Reading the interface of a minibinder against a DUF3887 domain

The binder covers an exposed sheet edge and the helices beside it on a DUF3887 domain-containing protein from Actinomycetes. Every effect on binding described here comes from calculation rather than experiment, and the structures are models too.

Target sequence: MPAHGPLGSVREALRKLRDAEETLRDAVDVARTAGHTWQEIGDLLGTSRQAAFQRFGRPVDPTTGVSMTDLKPPDALDRARELVAELVGCQWQEVRRDFDDRMRAAVGEHELQLAWAQVAGSVGRYEGMGEPYARSTGDHTVVRMPLAFEAGERTVQVTYREDGQVAGLWIRPPEE

Starting binder: MEKTVSEEEFNRVMEAIENNDVEALYRIAGSVVLMAVVDYDEENDSYYIRLFLEDGRIVIIRP

A model of the two together, with the target as the first chain:
Amino acid sequence: MPAHGPLGSVREALRKLRDAEETLRDAVDVARTAGHTWQEIGDLLGTSRQAAFQRFGRPVDPTTGVSMTDLKPPDALDRARELVAELVGCQWQEVRRDFDDRMRAAVGEHELQLAWAQVAGSVGRYEGMGEPYARSTGDHTVVRMPLAFEAGERTVQVTYREDGQVAGLWIRPPEE
Amino acid sequence: MEKTVSEEEFNRVMEAIENNDVEALYRIAGSVVLMAVVDYDEENDSYYIRLFLEDGRIVIIRP
């Protein structure tokens, strides 16, 4: 009975807990892919958006408590994922598709190629995209996209106007 | 154009980039910063910053 009694019950409860956690994590992933916000997930969990992201997302600045359902454009995260995918794919014309007039005038295909080549030269092969987050500040939305590389990490920050045009594109190391 | 700055000033520019503080960057660069790339200089074992400005300049900031 010792191995099957009280200890067996502990082992079974732990197994069920692990299974439930995996199920919940998968459900959260599905909800995120469908475009639901960390605020919505937090409300279901009975936690803050910050706590939901800390449990199921990547670490983020705790001062970014703005709901992602209030973003302008509302699809800013999806736009940024596409832009960064185009950037890592060296599709300079597609990266520039939604640039505003100032960005188009100052940041051409050569400037993008130069910037990306230097990033790749420093940290090597691109390996994957992490979970982005965004914060609206006045008339703009800044999406932060963590990227993993062979020899390091970088964060891409894309600044969107309310109408979906890109007002800035910044590449930096991750926050300490 | 390159600017060599103190470690303290360099860290302020890095924080401005991290926080998307466009006004702080404007005061440092003298123009609106449209693209910023922080990159690693292996020869000097340090980061440096390239700012692409609305007025067409590229400014490099080093510690």

The binder has 63 residues, so any higher number belongs to the target. Its second strand pairs with the target through backbone hydrogen bonds from Leu34, Ala36 and Val38 to Leu169 and Ile171. Its helices lie over Trp170, and its sheet faces the target helix carrying Glu111 and Gln118. Each variant is compared with the reference, the best design so far.

The first variant changes Asn19 to Leu, Asp39 to Glu and Tyr48 to Phe. Asp39 touches Gln118 and hydrogen-bonds to Ser122, while Asn19 and Tyr48 only graze Arg144 and Gln118. Predicted affinity falls sharply. Glu39 lacks the Ser122 bond, and Leu19 meets the target's Trp38, Gln50 and Phe53, outside the original site. That suggests an altered binding arrangement, though no single substitution can be blamed.

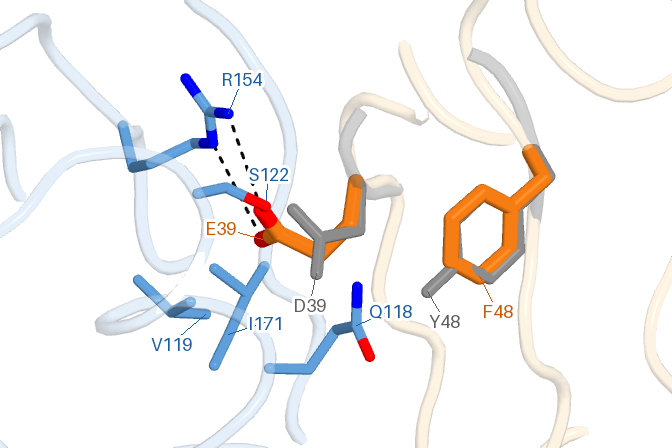
Asp39 to Glu and Tyr48 to Phe near target Gln118 and Ser122, with the binders overlaid, old side chains gray, new ones orange and target residues blue. Only one of the repeated predictions is pictured each time, with dashes for its possible hydrogen bonds; a bond that most other predictions lack is treated as absent in the text.

Next come Ala24 to Thr and Val32 to Pro. Ala24 has no lasting target contact, and Val32 just brushes Arg102. Predicted affinity is essentially unchanged, so the reference stays. The new residues are similarly peripheral, which probably explains the tolerance, although neighboring Val33 loses contact with Trp170.

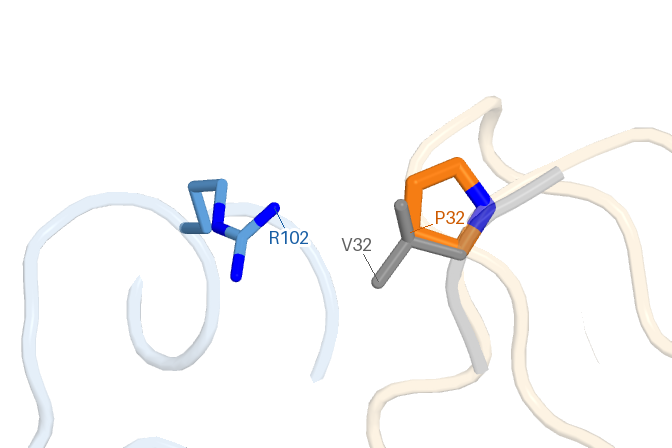
Val32 to Pro beside target Arg102.

Val38 to Ser is paired with Asp39 to Trp. Val38 lies against Arg172 and Pro173, and Asp39 bonds to Ser122. The calculation strongly disfavors this variant. Ser38 keeps the strand pairing but loses Arg172, while Trp39 hydrogen-bonds to Gln118 instead of Ser122. The new polar contacts may be poor compensation for valine's nonpolar packing and the lost acidic group.

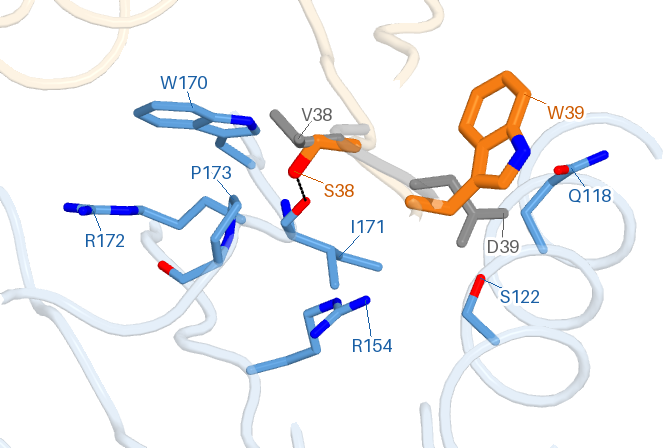
Val38 to Ser and Asp39 to Trp among target Gln118, Ser122, Ile171 and Pro173.

Met14 to Asp alters a first-helix residue that rests on Pro173. The result is a much poorer predicted binder, and the model cannot place it reliably. In this background, a short charged side chain plausibly cannot replace methionine's contact with the proline ring.

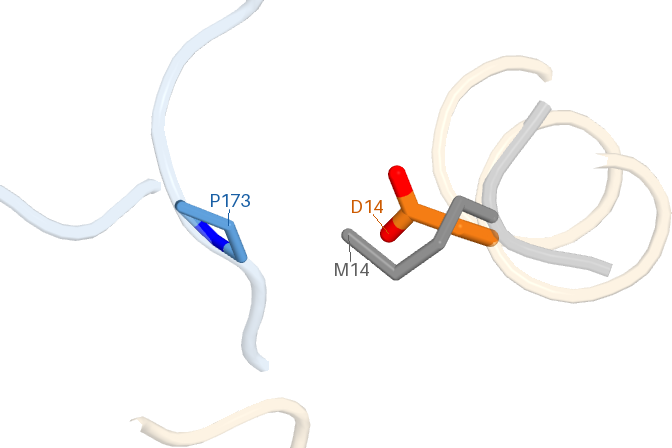
Met14 to Asp near target Pro173, superimposed on the reference complex.

Another variant combines Tyr26 to Lys with Asp39 to Glu. Tyr26 makes no steady contact, while Asp39 touches Gln118 and Ser122. The modelled interaction gets stronger, and both substitutions enter the reference. Lys26 also stays clear of the target, and Glu39 keeps Gln118 but loses the Ser122 bond, so these contacts do not explain the gain. Glu39 also appeared in the first variant, a reminder that a combination says little about any one member.

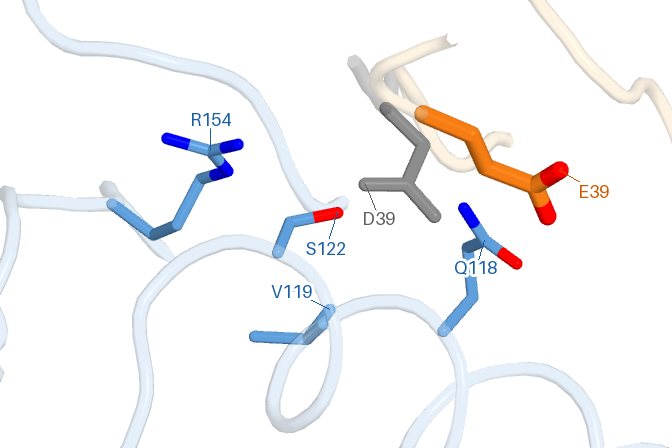
Asp39 to Glu near target Gln118, Val119, Ser122 and Arg154.

Ala16 to Tyr, Leu34 to Ile and Ala36 to Ile are tried together. Ala16 skims Trp170, Leu34 sits against Arg102 and Met103, and Ala36 touches Trp170 from the paired strand. Predicted affinity drops steeply. Strand pairing survives, but Ile34 trades Arg102 for Ala106, Tyr16 finds no partner, and Ile17, Glu18 and Asn20 lose contacts. The added bulk and branching may push the first helix out of position.

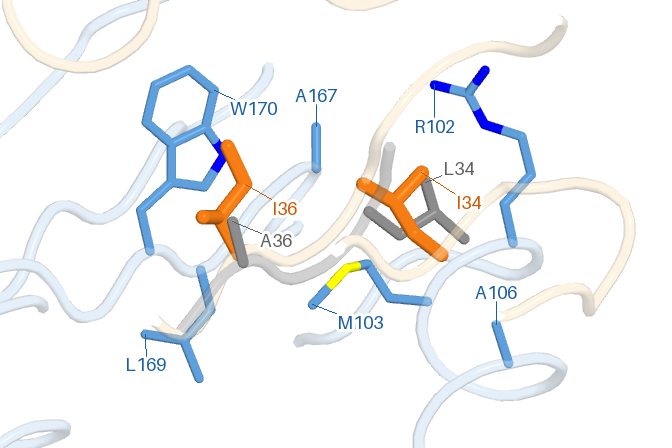
Leu34 to Ile and Ala36 to Ile beside target Met103, Leu169 and Trp170.

Glu39 to Tyr and Glu54 to Trp replace two acids, the first touching Gln118 and the second forming a salt bridge with Arg102. This variant is heavily disfavored by the calculation, with no dependable binding geometry. Losing negative charge beside an arginine-rich surface is one possible cause, and accommodating two large rings is another.

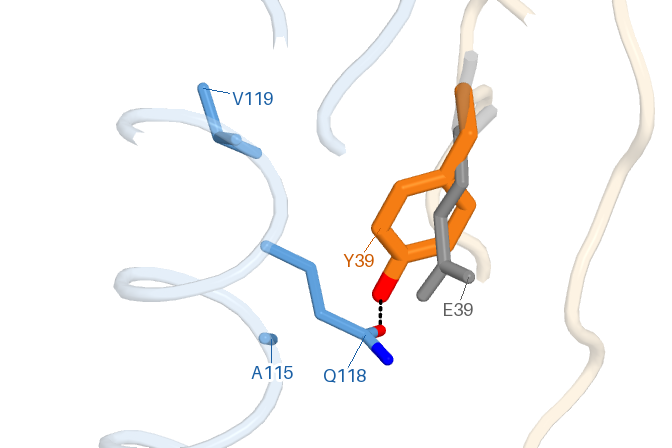
Glu39 to Tyr near target Ala115, Gln118 and Val119.

Met14 to Ala comes with Ile17 to Pro. Met14 touches Pro173, while Ile17 contacts Trp170 and Arg172 and hydrogen-bonds to Gln157 through backbone. The modelled interaction gets weaker. The binder shifts, Ala14 makes a backbone hydrogen bond with Arg172, and Pro17 retains only Trp170. Proline lacks the amide hydrogen that helices use, so it may distort this segment, although the lost methionine packing could also matter.

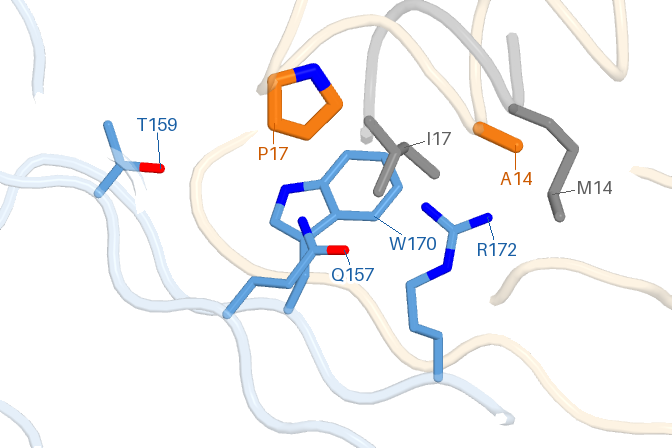
Met14 to Ala and Ile17 to Pro near target Gln157, Trp170 and Arg172, with the binders overlaid.

Met14 to Asp returns alone, now with Lys26 and Glu39 present and Met14 still against Pro173. Predicted affinity again falls a long way, and no reliable placement emerges. The methionine contact apparently still matters in this reference.

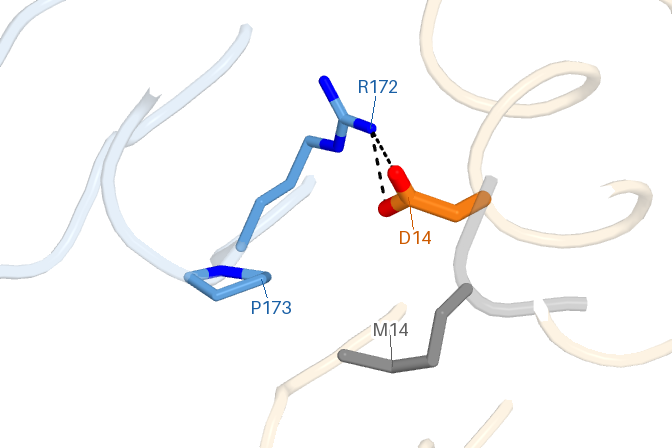
Met14 to Asp near target Arg172 and Pro173.

The next variant has Met35 to Glu and Glu54 to Gly. Met35 nestles among Val107, Glu111 and Leu169, and Glu54 pairs with Arg102. It is a far poorer predicted binder. It docks differently, with Glu35 reaching Arg172 and Gly54 making a backbone hydrogen bond with His140. An acid probably suits methionine's largely nonpolar site badly, especially beside Glu111, and the Arg102 salt bridge is gone too.

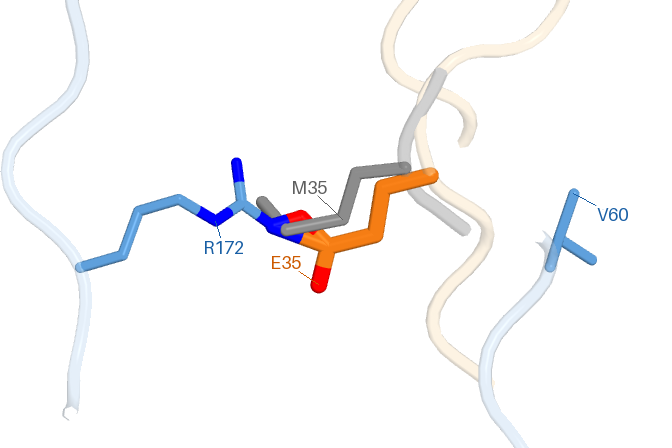
Met35 to Glu with target Val60 and Arg172, with the binders overlaid.

Arg50 to Ile changes a third-strand residue that touched Leu114 and Gln118 at the start but has no steady contact in the current reference. Predicted affinity rises, and Ile50 is carried forward. It packs against Gln118, Met35 gains Leu112, and Glu39 gains Val119 and a Ser122 hydrogen bond. Meanwhile Met14 leaves Pro173, and Ile17 loses Gln157 and Arg172. A compact, strand-friendly side chain likely lets the sheet settle closer to the target helix.

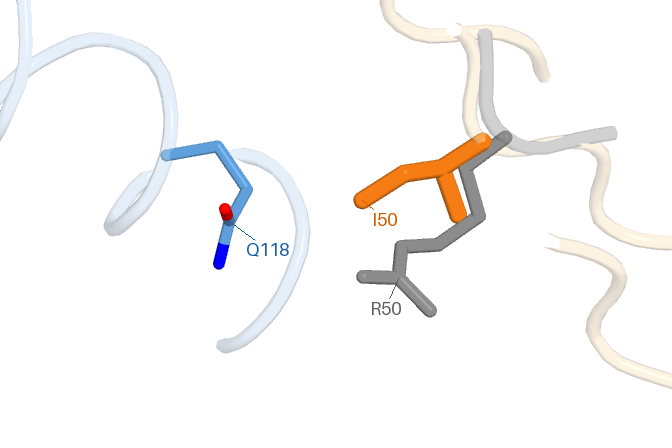
Arg50 to Ile beside target Gln118.

Val33 to Leu, Glu39 to Leu and Glu54 to Trp follow. Val33 grazes Trp170, Glu54 touches Arg102, and Glu39 now has both the Ser122 bond and a salt bridge with Arg154. The modelled interaction gets much weaker. Leu33 packs against Trp170 and Trp54 spreads onto Ala105 and Ala106, but Leu39 can make neither of glutamate's polar interactions. Extra nonpolar contact seemingly fails to repay that loss.

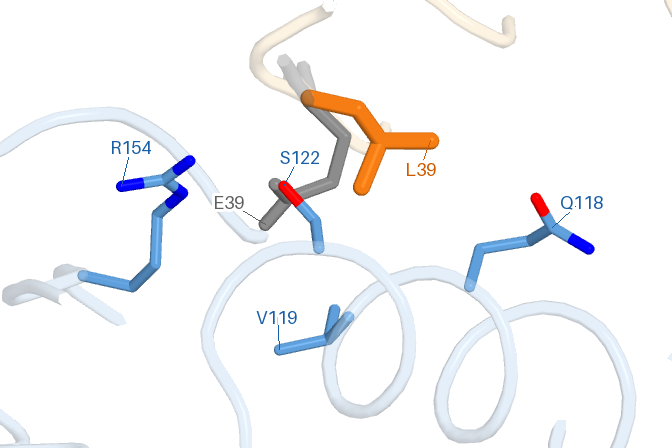
Glu39 to Leu among target Gln118, Val119, Ser122 and Arg154.

Leu34 to Asp and Ala36 to Leu both sit in the paired strand, where Leu34 contacts Arg102 and Met103 and Ala36 contacts Trp170. The calculation disfavors them by a wide margin and gives no trustworthy complex. Aspartate is a poor strand former and would put charge beside Met103, while leucine may crowd Trp170.

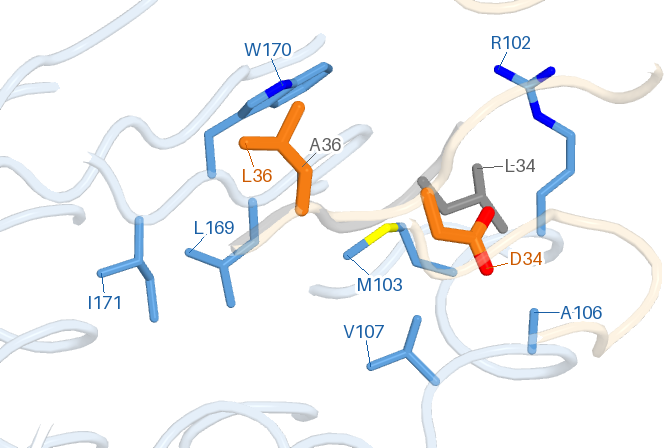
Leu34 to Asp and Ala36 to Leu near target Met103, Leu169 and Trp170, superimposed on the reference complex.

Phe52 to Met is combined with Glu54 to Met. Phe52 covers Glu111, Leu114 and Ala115, and Glu54 lies against Arg102. Predicted affinity falls substantially. Met52 keeps Glu111 and reaches Val107 but leaves Leu114 and Ala115, while Met54 touches Arg102 without a complementary charge. A flexible chain may cover the helix less well than a flat ring, though the two effects cannot be separated.

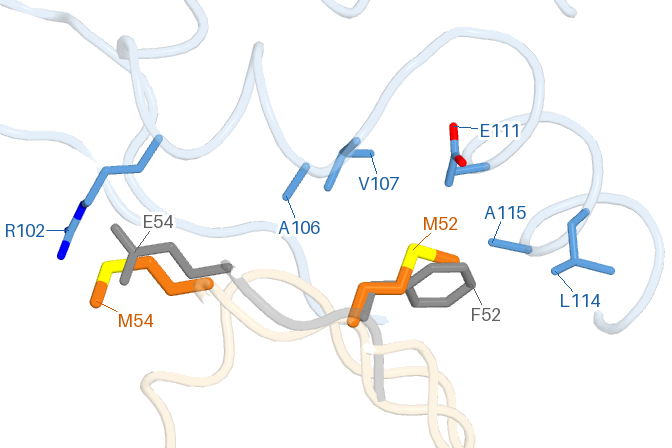
Phe52 to Met and Glu54 to Met beside target Arg102, Val107, Glu111 and Leu114.

Another set is Met35 to Val, Val37 to Trp and Glu39 to Trp. Met35 spans a patch including Val107, Leu112 and Leu169, Val37 touches Ala115, and Glu39 engages Ser122 and Arg154. This is a much poorer predicted binder. Trp37 makes extensive contact, reaching Leu87, Trp116 and Ile171, but Ala36 loses its backbone pairing with Leu169. Val35 keeps only Val107, and Trp39 bonds to Ser122 without the salt bridge. The ring at 37 may wedge the strands apart.

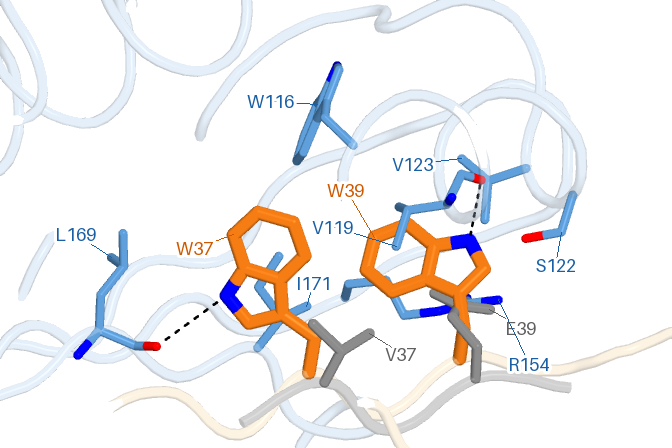
Val37 to Trp and Glu39 to Trp among target Trp116, Ser122, Arg154 and Leu169.

Met14 to Asp now appears with Ile17 to Leu and Tyr48 to Phe. In this reference Met14 has no steady contact, Ile17 touches Trp170, and Tyr48 hydrogen-bonds to Gln118. The variant is favored by the calculation and becomes the reference. Asp14 forms a salt bridge with Arg172, Leu17 keeps its packing and adds a backbone hydrogen bond with Trp170, and Phe48 gives up the Gln118 bond. Asp14 may be acceptable here because methionine had already left Pro173, or because Leu17 helps position it. None of the three can be credited alone.

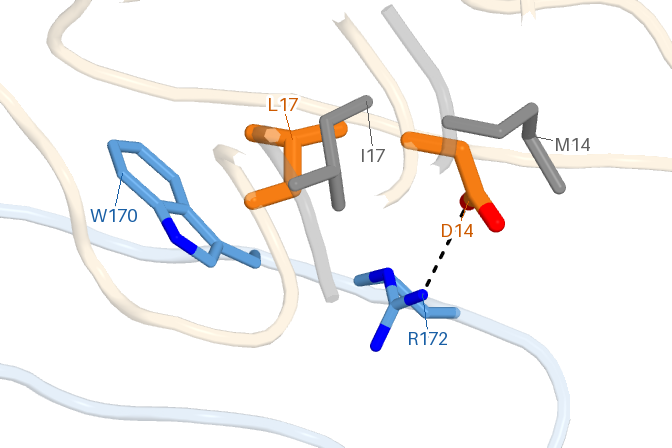
Met14 to Asp and Ile17 to Leu beside target Trp170 and Arg172.

That variant is the best overall, a far better predicted binder than the start, with a confidently modelled interface. It carries Asp14, Leu17, Lys26, Glu39, Phe48 and Ile50.

Final binder: MEKTVSEEEFNRVDEALENNDVEALKRIAGSVVLMAVVEYDEENDSYFIILFLEDGRIVIIRP

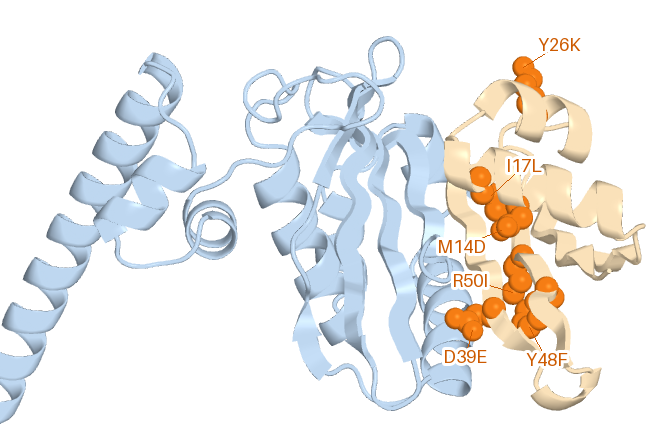
The final complex, with the target pale blue, the binder pale orange and side chains that differ from the start as orange spheres.

The predictions favor an intact binder strand at positions 34 to 38, paired with target Leu169 and Ile171. Its preferred side chains are nonpolar and fitted to the space: Leu34 by Met103, long Met35 reaching Leu112, small Ala36 against Trp170, and modest valines at 37 and 38. Leu17, Leu25 and Val33 also cover Trp170, while Ile50 and aromatic Phe52 cover the helix from Glu111 to Gln118.

Around that center, the predictions favor acids facing target arginines: Glu39 at Arg154, Glu54 at Arg102, and Glu18 and Asp14 at Arg172, with Asp14 favored only in its final surroundings. Much of this evidence comes from combined substitutions, but the changes to avoid appear to be charge at 34 or 35, extra bulk at 36 or 37, proline at 17, and uncharged replacements at 39 or 54.